Shaping a nanobody against an ABM domain-containing protein

A glutamate on a target helix stands out at this site, drawing hydrogen bonds from a run of neighbouring residues in the starting nanobody. The target is an ABM domain-containing protein from an Oscillospiraceae bacterium, possibly just one domain of it.

Target sequence: MYNIYVVFKCFEGKREAFIERVKKEGIVDAVRSEDGCYMYDYYFSEKDPNELLLIEKWETKRHQEIHIAQPHMAKLREFKNDYIESTALGEFEIK

Starting nanobody: QVQLVESGGGLVQAGGSLRLSCAASGSSFGRLNMGWYRQAPGKQRDFLAVITTNGLGGYADSVKGRFTISRDNAKNTAYLQMNSLKVEDTAVYYCAAEKFGYGAYNYWGQGTQVTVSS

In silico complex, binder last:
């Protein structure tokens, strides 16, 4: 299992609009339909109203690499900067 | 741990072509996804293309079919071939390197100017 977390820092007031746009463009459904996608879920920060977390779980690192190049990910990149000020991410394991 | 330097920008007539290069210094190039962005004055940086470590390319709709991203891991270089250029392609073009493909770029080039005249 290849797991990553992604922390998005949104521009003020843009967090909910970002999620609505990602859903409206069909990106969530498209990612969840990809081969080897076990999890693709967004979570709002309790502490910071402009922060959200994305958790992804892929069967292999290769599946996540193929995901990066998908057309729906290119679509996300086209509008992401209207909502997202910065992005941080890393790998993790569940023990 | 990676420095990126763009080259190949310049003045070109509409309908013309340019090839941008992004030379990387450092030992990590083969483990990074490479991307190209552009920024026109007063606008945010726009995504153009990404290429994975194994050569899978993804493109913004606005450039699909006209621009091609490629990489040569032996030369630590990424490329953007730009064909059928339009005046609206005028911008500063940036290469970037990232690990996970979500625009969390740890490394950015200084940018190269592309000017398309009519």

Numbering runs sequentially along each chain and follows no antibody scheme. The glutamate is the target's E65, met by the binder's CDR2 loop, while CDR3 reaches between the target's helices and strands. All structures and binding changes here are computed predictions, with nothing measured. Each mutant is made from the best design so far, called the baseline, and compared with it.

What does G101→E, in the binder's CDR3, do to predicted affinity? It leaves it about the same. The glycine's backbone hydrogen-bonds to the target's R77. Glutamate trades that for a salt bridge with target K61, but also sits near the like charge of target E91. With other hydrogen bonds coming and going nearby, gains and losses seem to cancel.

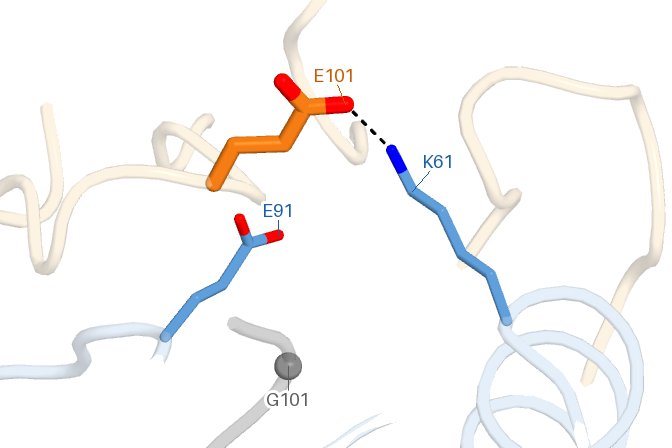
G101→E near target K61 and E91, with the old binder laid onto the new pose, the old side chain gray, the new one orange and target residues blue. These views use one predicted model apiece and draw its polar contacts as dashes; the description keeps to bonds found in a majority of the models.

True or false: with L56→W in CDR2, the binder is predicted to hold the target less tightly than the baseline does. True. The leucine rests against the target's I66, a natural hydrophobic pairing. The tryptophan mutant has no reliably modelled placement, so excess bulk is only a guess at the cause.

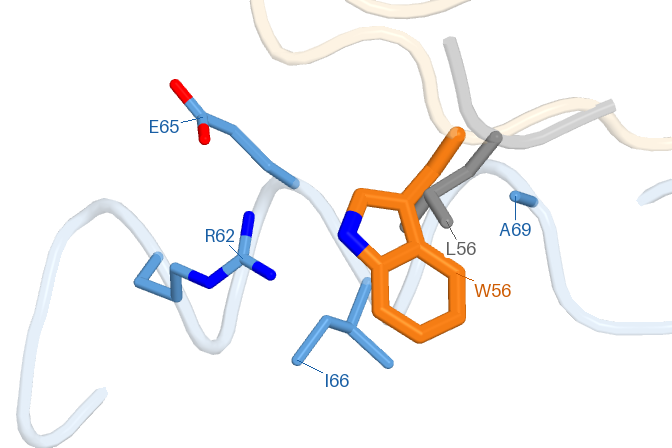
L56→W with target R62, E65, I66 and A69.

How does G58→L, also in CDR2, look for predicted binding? Very poor, with a large drop. The glycine only grazes the target's A69, and with leucine the complex cannot be modelled with confidence. There may be no room for a side chain here, or the loop may need glycine's flexibility.

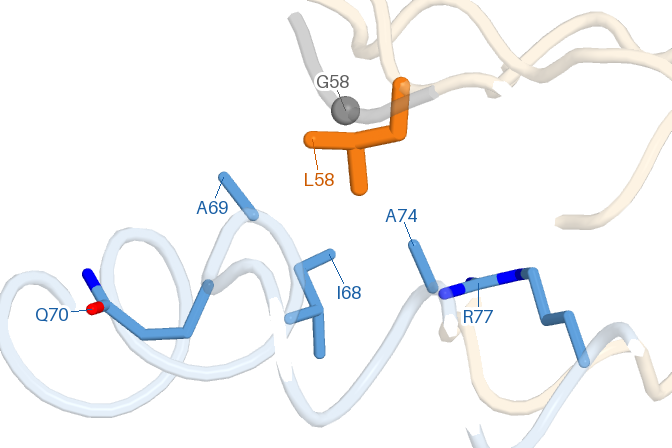
G58→L with target I68, A69, Q70, A74 and R77.

Does F100→Q in CDR3 favour predicted binding or disfavour it? Neither, it seems. Phenylalanine lies against the target's I4, L89 and E91, and its backbone bonds to Q64. Glutamine keeps only the L89 contact, and the binder's T53 and G101 lose hydrogen bonds. A new salt bridge from binder E98 to target R77 may compensate.

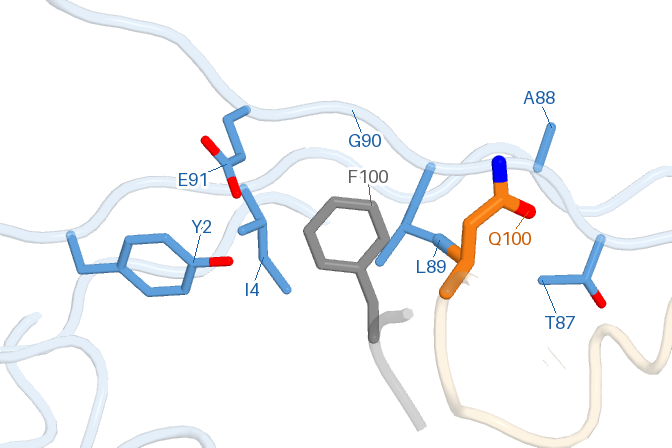
F100→Q with target I4, L89, G90 and E91.

Tell me what the binder's L56→Y does to modelled affinity. It leaves it roughly unchanged. Tyrosine keeps leucine's contact with target I66 and adds a hydrogen bond to R62. Target R77 gains the binder's E98 and Y105 as partners but loses G101. An aromatic ring can evidently fit at this position, though the extra bonds bring no clear benefit.

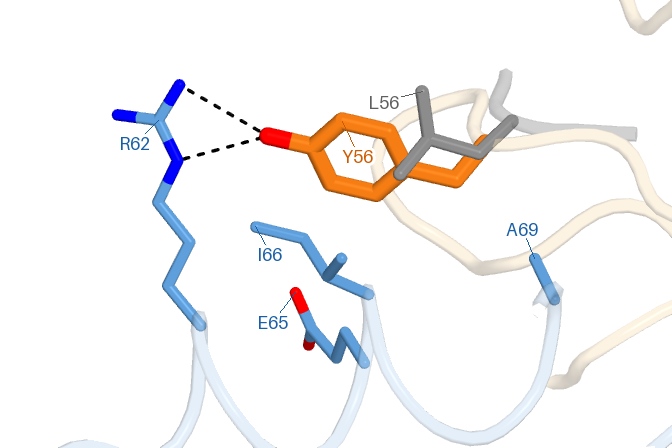
L56→Y with target R62, E65, I66 and A69.

True or false: the T52→S/Y59→W/Y102→N mutant is expected to bind less tightly than the baseline. True, and by a wide margin. In the baseline's CDR2, T52 bonds to the target's E65 and presses on I68, while Y59 brushes A74. In CDR3, Y102 lodges between helix and strand, bonding to target E56 and H67. The mutant yields no trustworthy pose, and the loss cannot be assigned to any single change.

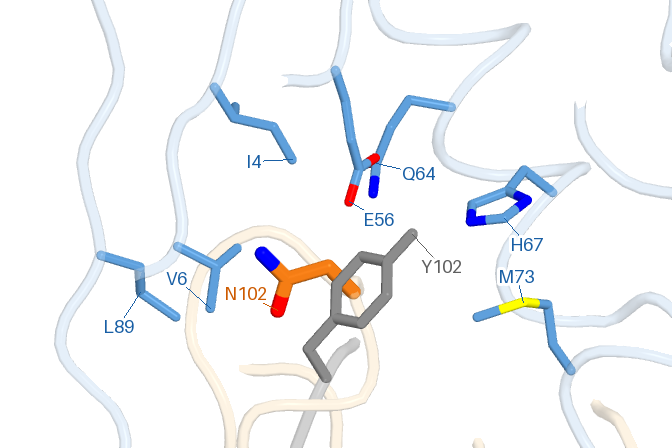
The Y102→N change with target I4, E56, H67, M73 and L89.

How does G103→Y in CDR3 look for binding? Unremarkable, with the prediction much as before. Glycine skims the target's K80, and tyrosine merely skims L89. Binder Y102 loses its contact with L89, and binder T53 its bond to E65. The ring apparently finds no surface to settle against.

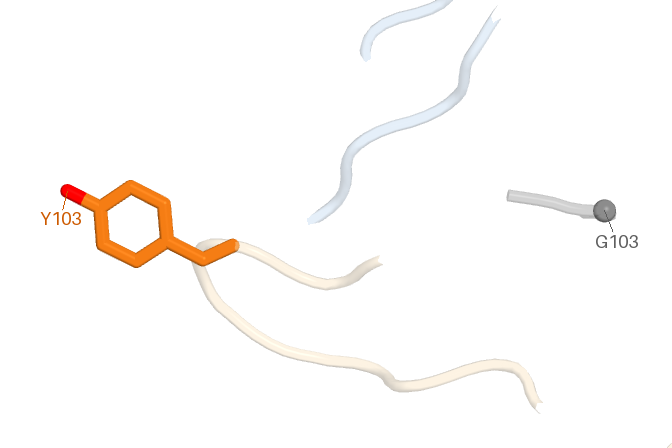
G103→Y, with the old binder laid onto the new pose and no target residue close enough to draw.

Does L56→F/G57→W/G58→M in CDR2 favour modelled binding or disfavour it? It strongly disfavours it. The baseline's leucine contacts target I66, and both glycines pass lightly by A69. No dependable pose emerges with the larger residues. Filling position 58 was costly by itself, which makes it a suspect, but the other changes may contribute.

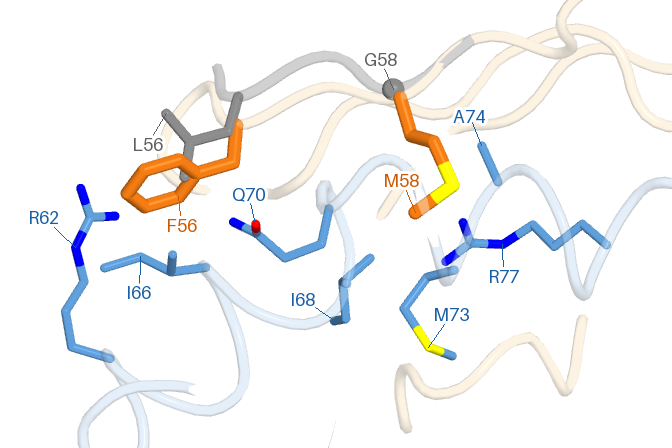
L56→F and G58→M near target I66, I68, A74 and R77, with the mutant laid onto the baseline's pose.

What does Y59→G, at the end of CDR2, do to predicted affinity? It lowers it. Tyrosine and glycine both make only glancing contact with the target's A74, so the contacts do not explain the loss. Perhaps the tyrosine supports the nanobody's own fold.

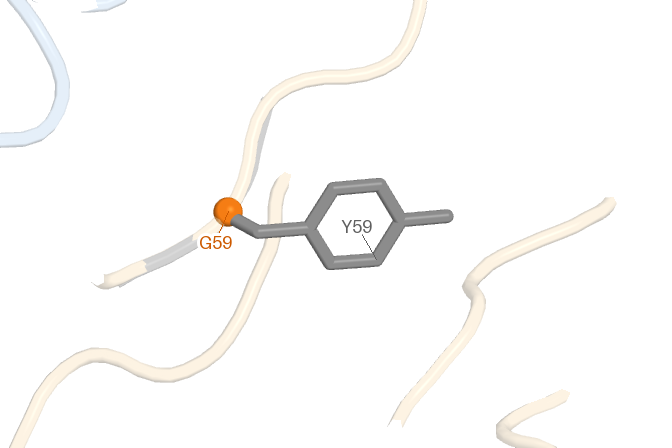
Y59→G, with no target residue close enough to draw.

True or false: N54→D in CDR2 makes the predicted binding weaker than the baseline's. False; it is roughly equal. Asparagine bonds to the target's E65 through both backbone and side chain. Aspartate gives up those bonds for a salt bridge with target R62, while placing a negative charge beside E65. Attraction and repulsion plausibly balance.

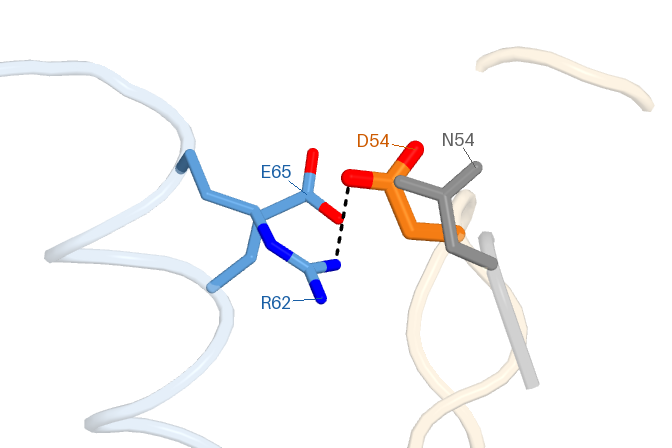
N54→D with target R62 and E65.

How does K99→N in CDR3 look for predicted binding? It makes little difference. The lysine has no consistent partner on the target, and asparagine only just reaches L89. Neither side chain appears to do much at the interface.

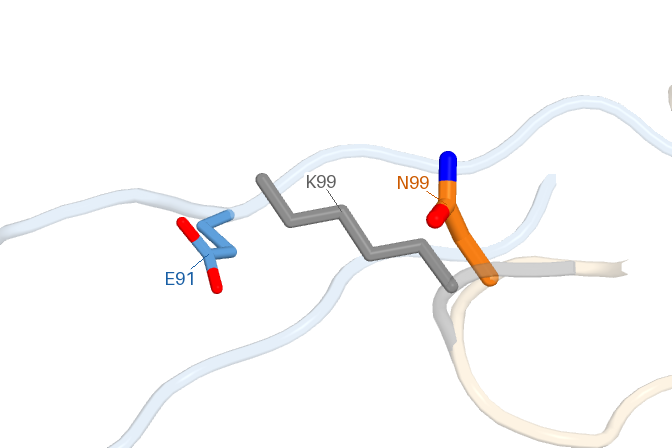
K99→N with target E91.

Does the binder's Y102→N, on its own, favour binding or disfavour it? Neither, according to the prediction. Asparagine loses the ring's packing against target residues including M73, L76 and L89, yet keeps the hydrogen bonds to target E56 and H67 and the backbone bond to K80. Those polar links may matter more than the ring. The earlier failure of T52→S/Y59→W/Y102→N therefore points to the CDR2 changes, or to the combination.

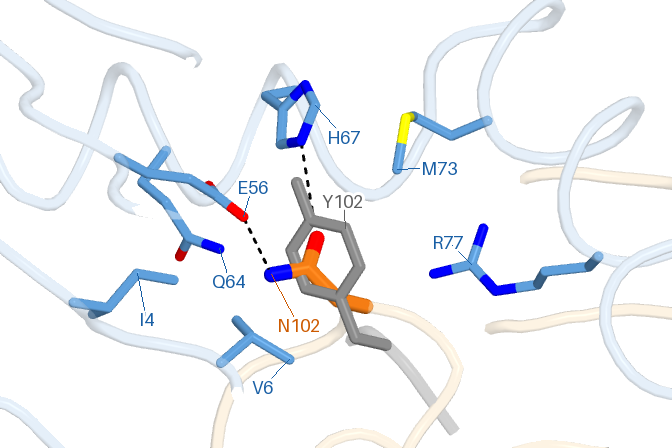
Y102→N with target V6, E56, Q64, H67 and M73.

Tell me what F100→Y in CDR3 does to predicted affinity. It raises it, and this mutant becomes the baseline. Tyrosine preserves phenylalanine's packing on the target's I4, L89 and E91 and the backbone bond to Q64, and adds a hydrogen bond to E91. A hydroxyl suits a strand surface where a carboxylate lies beside hydrophobic residues. Binder E98 also pairs with target R77, though that bridge has appeared before without a gain.

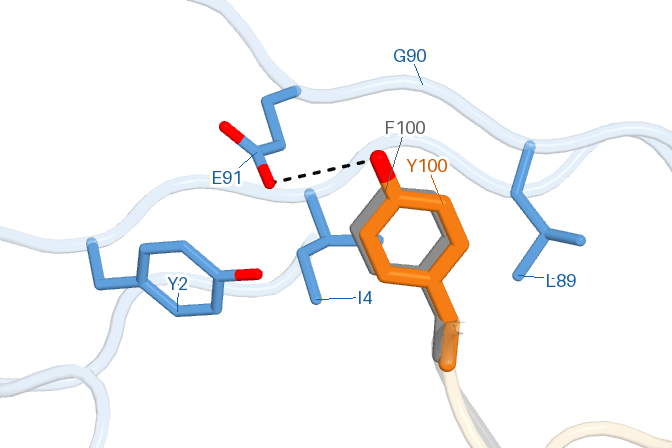
F100→Y with target Y2, I4, L89, G90 and E91.

True or false: N54→S in CDR2 gives weaker modelled binding than the baseline. False; it binds more tightly in the prediction, and serine is carried forward alongside Y100. Like asparagine, it bonds to the target's E65 through backbone and side chain, and it also reaches R62. A small hydroxyl can both donate and accept hydrogen bonds, probably serving the two opposite charges without aspartate's repulsion. Binder Y102 also gains a bond to target Q64.

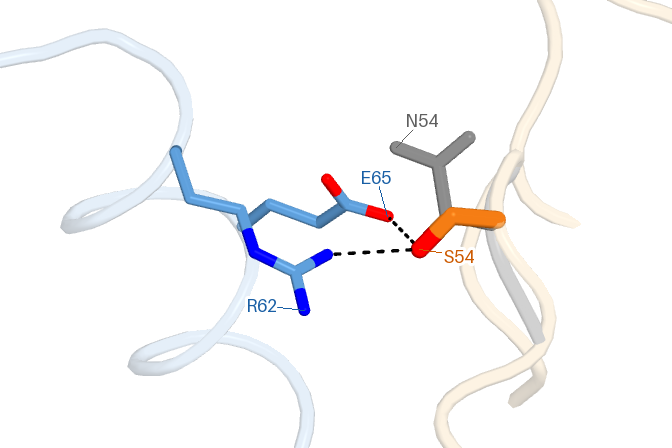
N54→S with target R62 and E65.

How does Y100→Q in CDR3 look for predicted binding? Poor; it deteriorates. In this baseline, tyrosine lies across the target's L89, G90 and E91. Glutamine touches L89 and bonds to E91, but the remaining packing disappears, as do the bonds from binder positions 100 and 102 to target Q64. Since glutamine earlier matched phenylalanine, tyrosine's advantage probably comes from offering a ring and a polar tip together.

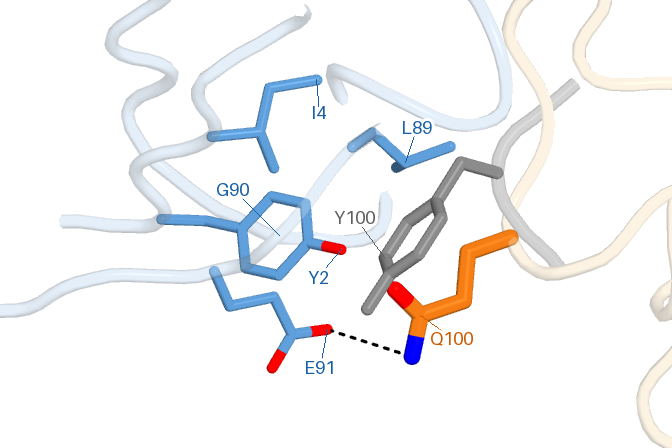
Y100→Q with target Y2, I4, L89, G90 and E91.

Does S28→I/A104→E/Y105→G favour predicted binding or disfavour it? It favours it, and all three changes enter the baseline. Position 28 in CDR1 and position 105 in CDR3 have no stable target contact before or after. Glutamate at 104 rests on the target's T87 and L89, as alanine did. Binder N33 and Y102 now pack against target I68, while Y102 eases off H67. The loops may have settled differently, but no single change can take the credit.

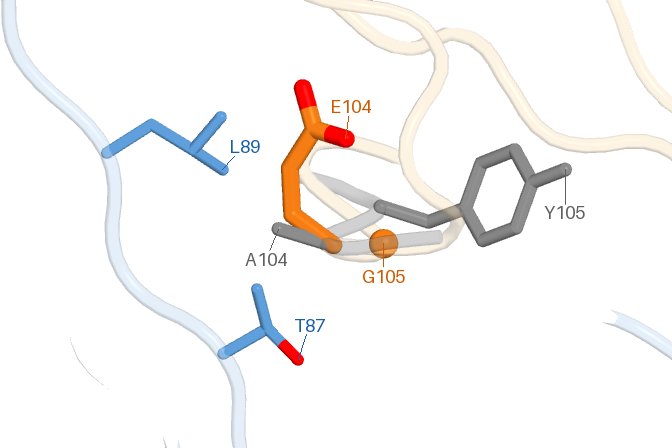
A104→E and Y105→G with target T87 and L89.

What does T52→G/Y59→H/Y102→V do to expected affinity? It lowers it sharply. In CDR2, glycine loses threonine's bond to the target's E65 and most of its contact with I68, while histidine grazes A74 as tyrosine did. In CDR3, valine keeps the backbone bond to target K80 and touches L89, but cannot make the side-chain bonds to target E56, Q64 and H67. Binder T53 regains a bond to E65. The lost polar anchors are a likely cause, though the changes' shares are unknown.

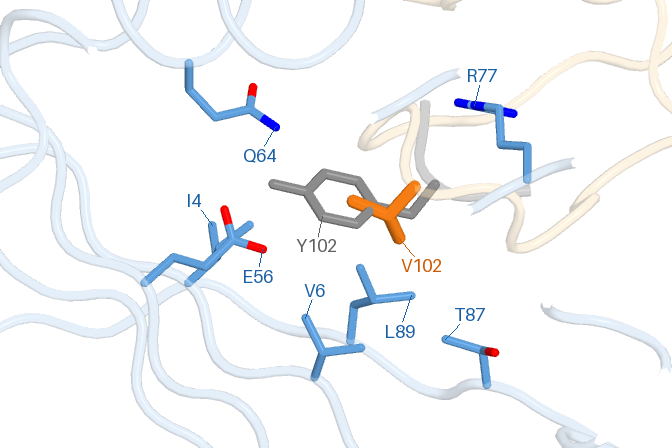
The Y102→V change with target I4, E56, Q64 and L89.

The best design overall carries S28→I/N54→S/F100→Y/A104→E/Y105→G. It is predicted to bind far better than the starting nanobody, through a confidently modelled interface.

Final nanobody: QVQLVESGGGLVQAGGSLRLSCAASGSIFGRLNMGWYRQAPGKQRDFLAVITTSGLGGYADSVKGRFTISRDNAKNTAYLQMNSLKVEDTAVYYCAAEKYGYGEGNYWGQGTQVTVSS

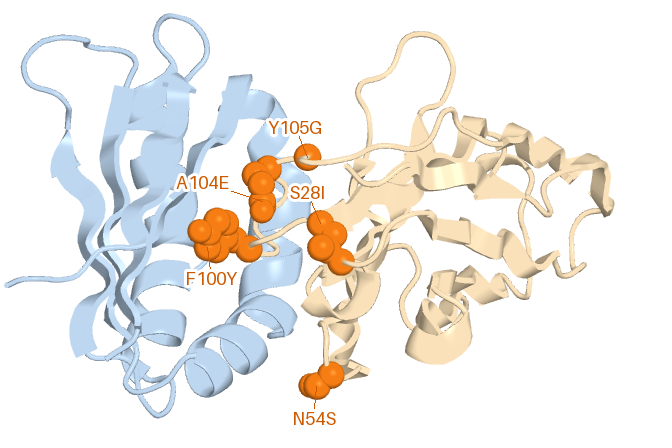
The whole final complex, with the target pale blue, the binder pale orange and the side chains that differ from the start as orange spheres.

What does this target want from a binder? Around its E65 and R62, the predictions favour small, uncharged hydroxyl side chains, with serine at binder position 54 and the original threonine at 52. Leucine or tyrosine at binder position 56 covers the target's I66. On the strand bearing L89 and E91, they favour tyrosine at binder position 100. Position 102 appears to need a side chain that can hydrogen-bond to the target's E56 and H67, as tyrosine and asparagine both do.

The target's R77 is held by the binder's Y37, F47, V50, E98 and G101 backbone, although of these only G101 was varied. Binder I28, E104 and G105 are favoured only as a set. The predictions argue against tryptophan at binder position 56, bulk at 58, glycine at 59, and changing 52, 59 and 102 together. New salt bridges bring no predicted gain where they also place a binder carboxylate beside one of the target's glutamates.